Scientist: A glutamate sits partway along a helix of our target, a DUF1127 domain-containing protein from Roseovarius, with acidic neighbours on one side and leucines close by. A nanobody covers that patch.

The target is: MAIAVDTRRATAHHLSEDLSVAVYAAVQRVVNYRAYRRTIRELSELSSYDLADLGLHRSEIRRVAHESVYGTRP

The starting nanobody is: DVQLVESGGGLVQPGGSLRLSCAASESISPLAMMAWYRQGPGEQRELVAVIPGPSTTLYADSVKGRFTISRDNAKNMVYLLMSNLRPEDTAVYYCNRGRNGPWGQGTQVTVSS

Structure prediction before any mutation:
């Protein structure tokens, strides 16, 4: 009786929360991927002199871009 | 087009500190690359600090550990905090998005013993 009602209410509440979290996560994945690709593009436009000033070779751009967007987890 | 105006430069003794500011005329995306360059007397303009994305900073070896780049997106500001300044840091400092777009007038930093 009470268990069945609580289960339906809790299930509906968790589904709404799960959908909100899933939408947020999907949007965040798209935002992160675009930021990653833009960071690659922007760093790739730096001259070899600018990259050398940063202590970087052009081959490191992808790693740095990835760390910039994905490497700082809470 | 976004206009960038540098300020905060001045004359300082070796070992001193300064904070440079870069004011943007419009909101800058938190994802946009922002950078500080400098040009000393008779030298080519060099990159000293960059924020290539939302949370990572990169520095020239000559300034690592002494300079800090940061941004405040709510104020449309980018900063360069310079500590333990040396005469070799004497230059006009410029804020830009990499080398894209027009350069501002810059802000002069003079470190004199």
């Amino acid at each position: 009786m009470a268990i069945a009602v609580d289960t339906r209410r809790a299930t509906a509440h968790h589904l709404s929360e799960d959908l909100s979290v899933a939408v947020y996560a999907a949007v965040q994945r798209v935002v992160n991927y675009r930021a990653y690709r833009r960071t690659i593009r922007e760093l790739s436009e730096l001259s070899s002199y600018d990259l050398a000033d940063l202590g970087l070779h052009r081959s490191e751009i992808r790693r740095v871009a990835h760390e910039s967007v994905y490497g700082t987890r809470p | 087009d976004v206009q960038l105006v540098e300020s905060g430069g001045g004359l300082v003794q070796p070992g001193g500190s300064l904070r440079l500011s870069c004011a943007a005329s419009e909101s800058i995306s938190p994802l946009a690359m922002m950078a500080w360059y400098r040009q000393g007397p008779g030298e080519q303009r060099e990159l000293v600090a960059v924020i290539p994305g939302p949370s990572t900073t990169l520095y020239a070896d000559s300034v690592k550990g002494r300079f800090t780049i940061s941004r405040d997106n709510a104020k449309n500001m980018v900063y360069l905090l310079m500590s333990n300044l040396r005469p070799e840091d004497t230059a006009v400092y410029y804020c830009n998005r990499g080398r894209n777009g027009p350069w501002g007038q810059g802000t002069q930093v003079t470190v004199s013993s």

Numbering runs sequentially along each chain. What kind of evidence do we have?

Colleague: Every structure and outcome here is a computed view of the interface, with nothing measured at the bench.

Scientist: Take A32G in CDR1 with R99H in CDR3. A32 grazes target R38 and E42, while R99 forms a salt bridge with target D50. Should I prioritize this variant?

Colleague: Yes, predicted binding rises, so it becomes the working design. G32 still grazes the same residues, and H99 gives up the bridge, only brushing target E45. Binder L31, L47 and P52 gain contact with target R38, D53 and T39 respectively, though binder M33 loses its backbone hydrogen bond to E42. The fit may be closer, but neither swap can be credited alone.

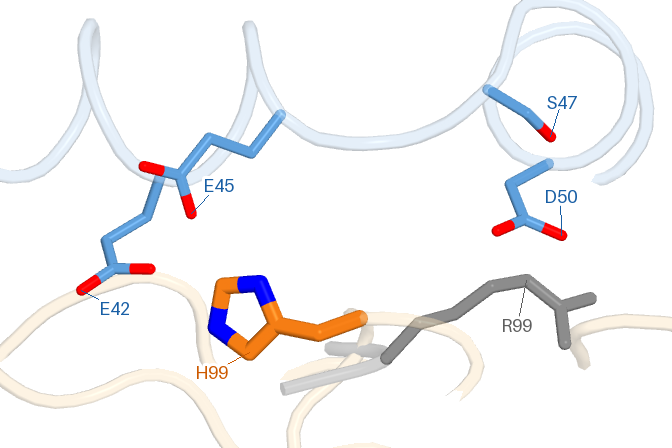
R99H near target E42, E45, S47 and D50, with the old side chain gray, the new one orange and target residues blue. Only one of the repeated predictions is pictured each time, with dashes for its possible hydrogen bonds; the text counts only contacts that most of the models share.

Scientist: In CDR2, P54 rests against target A35, and Y59 skims target L54. Does binding get worse or better with P54R plus Y59R?

Colleague: Worse, the prediction says. R54 hydrogen-bonds to target N32 and the backbones of S68 and V69, while R59 still only skims L54. Binder M33 regains its bond to E42, but binder Y37 loses target D50 and binder L31 loses R38. Those losses may outweigh the new bonds.

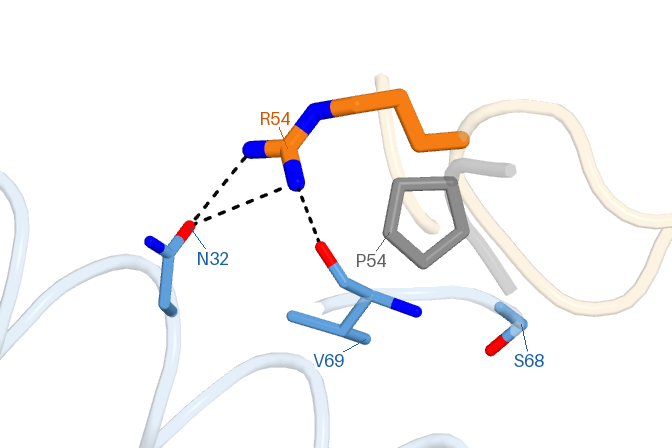
P54R with target N32, S68 and V69, the old binder laid onto the new pose.

Scientist: M33 in CDR1 lies against target E42 and L46. If M33V were built, would it beat the working design?

Colleague: Probably not; it is predicted to fall far short. No reliable pose emerges, so there are no contacts to interpret. Valine is short and branches near the backbone, so it may lack methionine's reach.

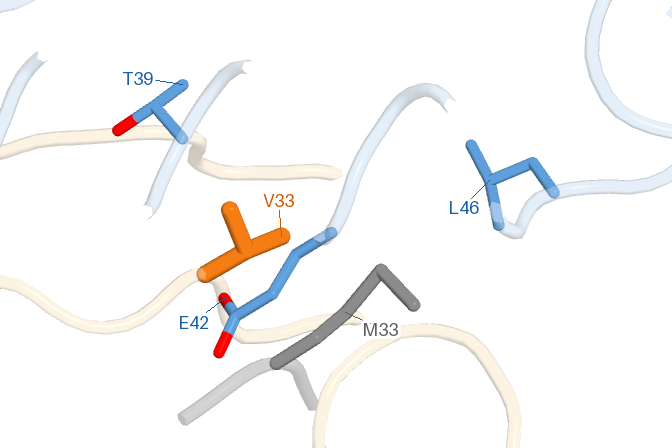
M33V with target T39, E42 and L46.

Scientist: Choose a label for M33K, replacing that same methionine beside E42 and L46: beneficial, detrimental or neutral.

Colleague: Beneficial in the prediction, and it joins the working design. K33 keeps both contacts and adds a backbone hydrogen bond to E42, plus salt bridges with target E42 and E45. Lysine's carbon chain probably stands in for methionine while its positive tip complements the acids.

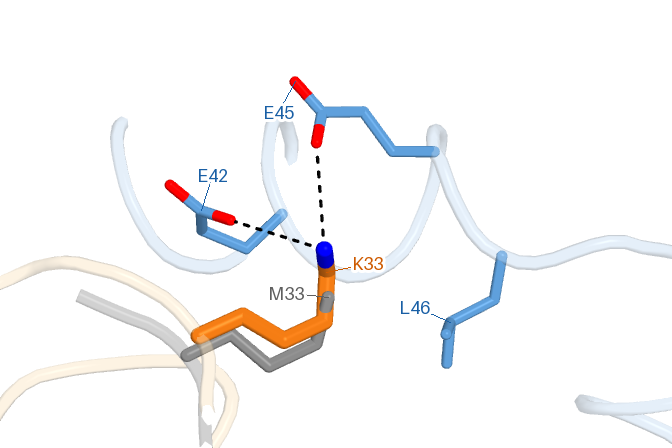
M33K with target E42, E45 and L46.

Scientist: Should I prioritize P54K on its own, replacing the proline against target A35?

Colleague: No, expected binding falls, so proline stays. K54 finds no lasting partner. A long, charged chain seems a poor substitute for a compact ring against alanine, which also fits the earlier variant containing R54.

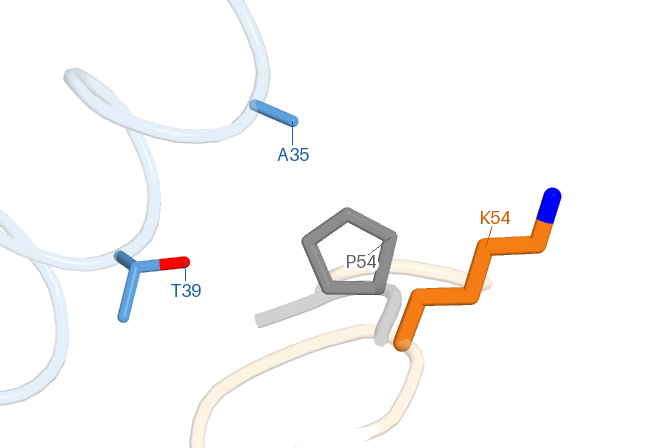
P54K with target A35 and T39.

Scientist: L58 in CDR2 nestles among target L43, L54 and V64. Is binding worse or better with L58M?

Colleague: Most likely neither, as modelled, so we keep leucine. M58 holds those contacts and also reaches target L56. This hydrophobic patch apparently accepts either side chain.

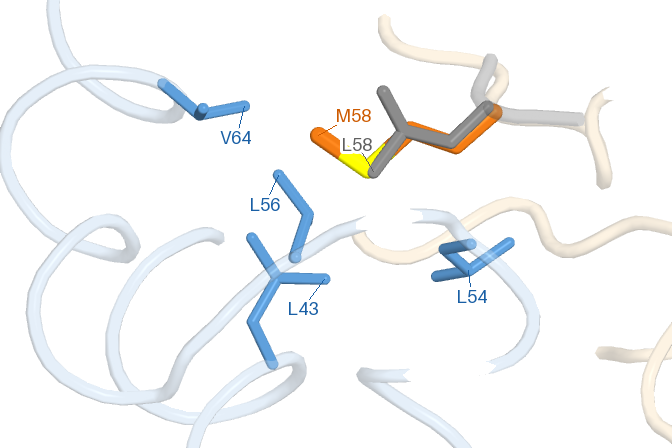
L58M with target L43, L54, L56 and V64.

Scientist: K33 pairs with target E42 and E45, touches L46, and bonds to E42 through the backbone. Would K33Y beat the working design?

Colleague: Probably not; it is predicted to fall short, and lysine stays. The pose shifts, with Y33 against target T39, E42 and L43 and making a backbone hydrogen bond to R38. The salt bridges disappear, and binder Y37 loses target D50. New contacts from binder L47, P52 and D61 evidently don't compensate. A rigid, uncharged ring seems ill suited here.

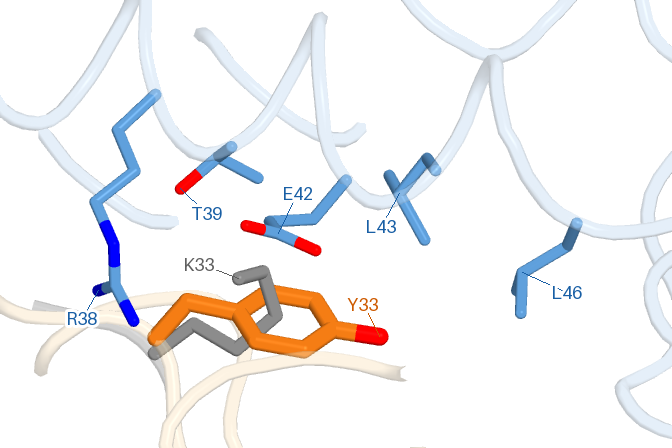
K33Y with target R38, T39, E42, L43 and L46, the old binder laid onto the new pose.

Scientist: S55 in CDR2 only brushes target S68 and V69. Which label fits S55A?

Colleague: Neutral, by prediction, so serine remains. A55 brushes the same residues and target A35. The hydroxyl probably contributes little at this edge.

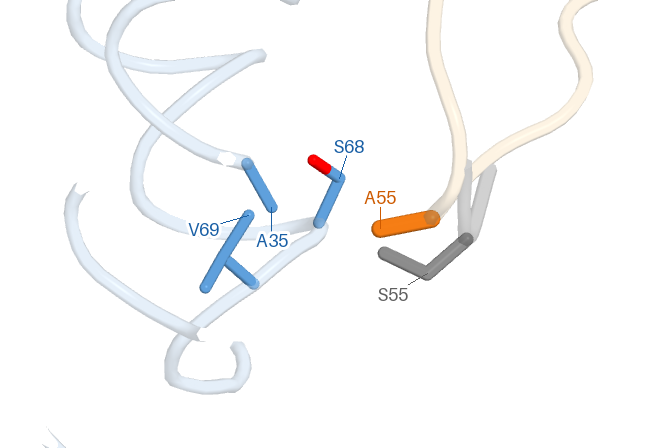
S55A with target A35, S68 and V69.

Scientist: Should I prioritize K33R, given lysine's contacts with target E42, E45 and L46?

Colleague: No particular reason; predicted binding is about the same, and we keep lysine. R33 preserves the salt bridges and the L46 contact, and hydrogen-bonds to E42's backbone. Length and positive charge seem to matter more than the shape of the tip.

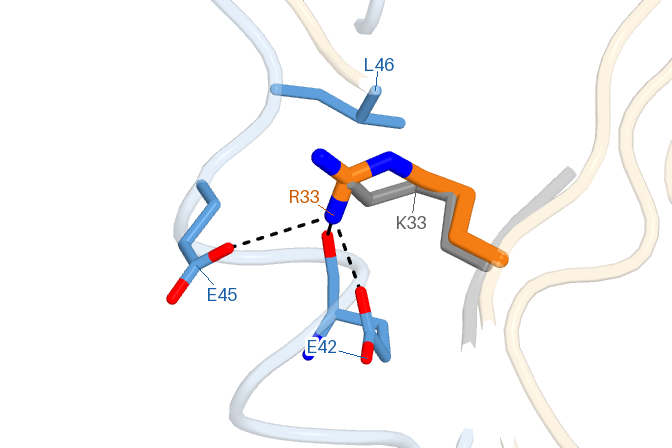
K33R with target E42, E45 and L46.

Scientist: S29 in CDR1 scarcely meets target R38. Does S29F make binding worse or better?

Colleague: Neither is expected, so it isn't carried forward. F29 makes a backbone hydrogen bond to R38, but its ring finds no surface to settle against, which may explain the tie.

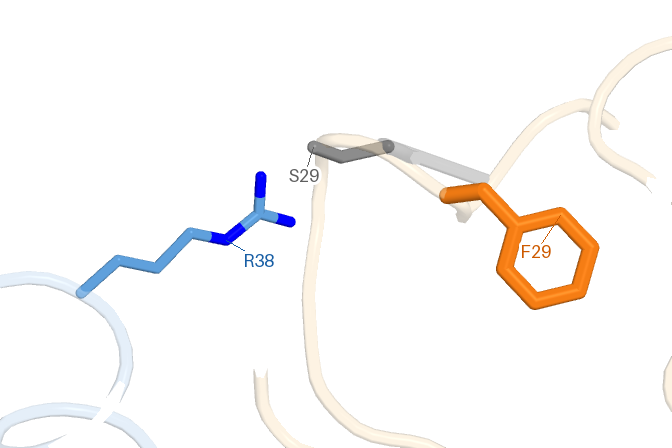
S29F with target R38.

Scientist: P52 in CDR2 presses against target T39 and L43. If P52A were built, would it beat the working design?

Colleague: Most likely yes, going by the prediction, and the working design takes it on. A52 keeps L43, while binder T56 takes up T39 and binder G53 gains a backbone hydrogen bond to target E42. K33 loses its salt bridge with E42 but lies against E45. Removing the ring may let the loop settle more closely along the helix.

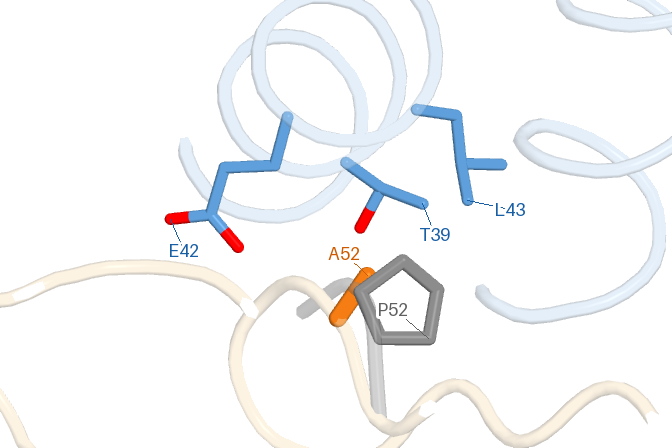
P52A with target T39, E42 and L43.

Scientist: K33 now touches target E42, E45 and L46, with a salt bridge to E45 and a backbone bond to E42. Which label fits K33R in this setting?

Colleague: Neutral again in the prediction, so lysine stays. R33 reproduces all those interactions, suggesting that either long, positive side chain serves.

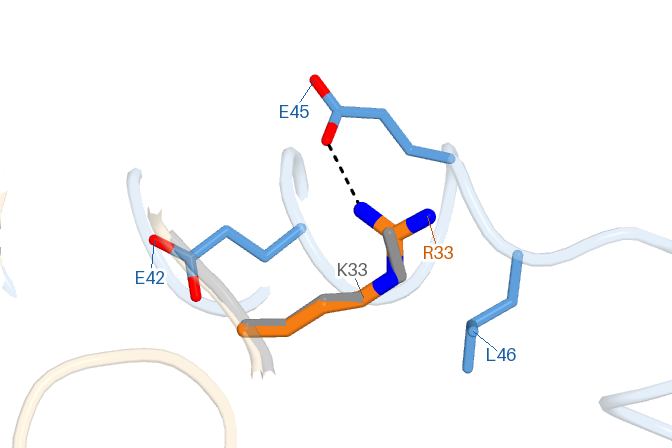
K33R with target E42, E45 and L46.

Scientist: Should I prioritize L58V, replacing the leucine among target L43, L54 and V64?

Colleague: No particular reason; computed binding is about level, and leucine remains. V58 retains only L54, but binder L31 picks up target R38, binder L47 picks up target L46, and binder R71 no longer sits close to the like-charged R38. Those adjustments may offset the shorter reach.

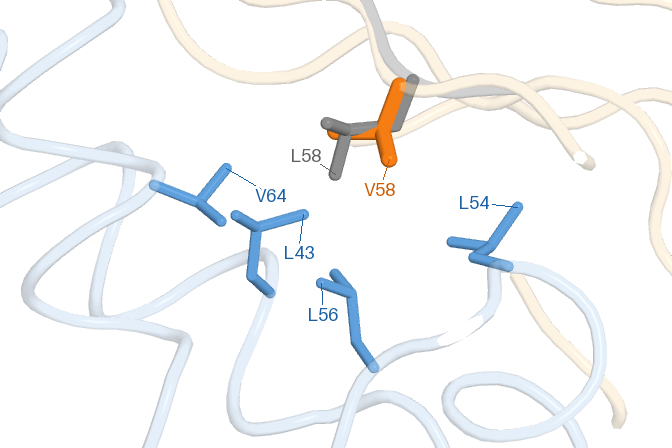
L58V with target L43, L54, L56 and V64.

Scientist: Is binding worse or better with P54V, where proline meets target A35?

Colleague: Most likely neither, as predicted, so we keep proline. V54 holds the A35 contact, and binder G53 adds a backbone hydrogen bond to target R38. Considering lysine's result, a compact nonpolar group seems to be what suits this spot.

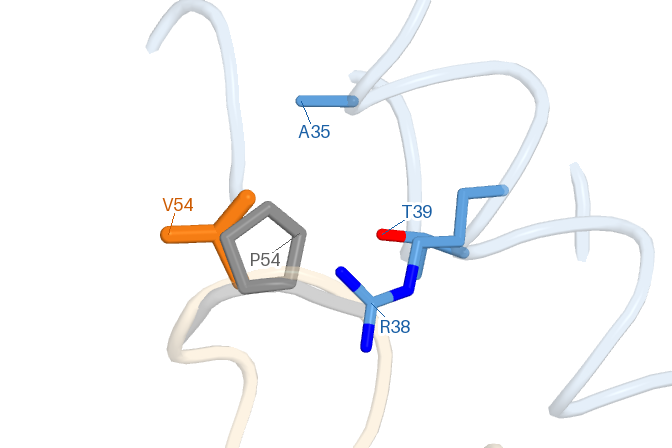
P54V with target A35, R38 and T39.

Scientist: G53 in CDR2 makes a backbone hydrogen bond to target E42. Would G53R beat the working design?

Colleague: Probably not; it is expected to fall short, so glycine stays. R53 forms a salt bridge with E42 and backbone bonds to target T39 and E42, but it lies against target R38 and near R41, both positive. Binder A52 also loses target L43. Repulsion and crowding plausibly outweigh the bridge.

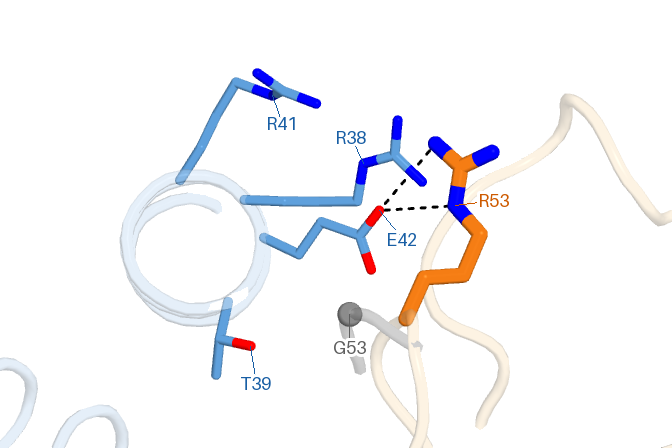
G53R with target R38, T39, R41 and E42.

Scientist: Choose a label for A52G with G53A. A52 touches target L43, and G53 has that backbone bond to E42.

Colleague: Detrimental, by a large predicted margin, so neither is kept. G52 leaves L43 and only grazes E42. A53 meets target R38 and makes backbone bonds to T39 and E42, while binder K33 loses its backbone bond to E42 and its close fit against E45. Both variants with a side chain at 53 lose the contact from 52 to L43, but here the swaps' effects can't be separated.

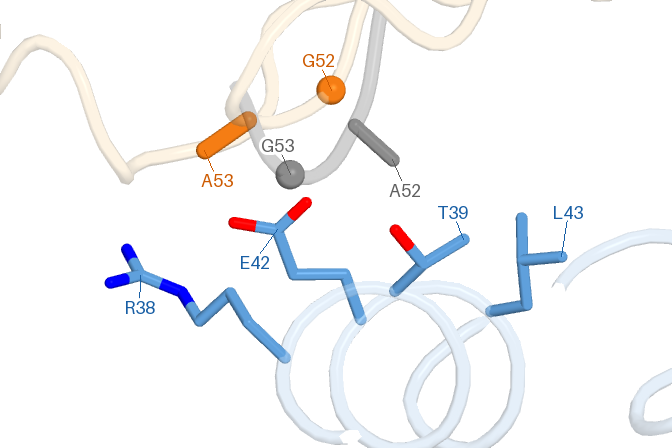
G53A and A52G with target R38, T39, E42 and L43.

Scientist: Which design comes out best overall?

Colleague: The one carrying A32G, M33K, P52A and R99H. It is predicted to bind far better than the start, with moderate confidence in its interface.

Its sequence is: DVQLVESGGGLVQPGGSLRLSCAASESISPLGKMAWYRQGPGEQRELVAVIAGPSTTLYADSVKGRFTISRDNAKNMVYLLMSNLRPEDTAVYYCNRGHNGPWGQGTQVTVSS

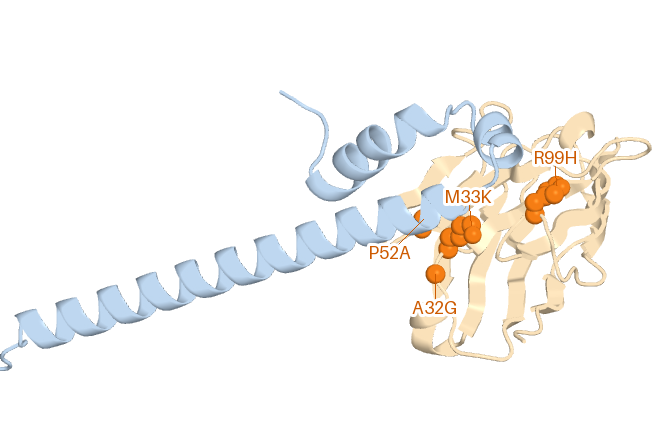
The whole final complex, with the target pale blue, the binder pale orange and side chains that differ from the start as orange spheres.

Scientist: So what does this target want from a binder?

Colleague: The predictions favor a long, positive side chain at binder position 33, lysine or arginine, lying along target E42 and L46 and pairing with E45. In CDR2 they favor alanine at 52 against target L43, glycine at 53 bonding to E42, and compact proline or valine at 54 against A35. Leucine, methionine and valine all serve at 58, on the hydrophobic patch around target L54.

Other binder contacts go untested by swaps: T56 meets target T39 and S68, V50 meets L54, and framework Y37 and L47 cover the stretch from target D50 to L54. Both variants in which Y37 loses D50 are predicted to bind worse.

The predictions argue against valine or tyrosine at 33, lysine at 54, arginine at 53, and the pairs P54R with Y59R and A52G with G53A. Positive charge appears to help where it faces the target's glutamates, but not where it also crowds the target's arginines.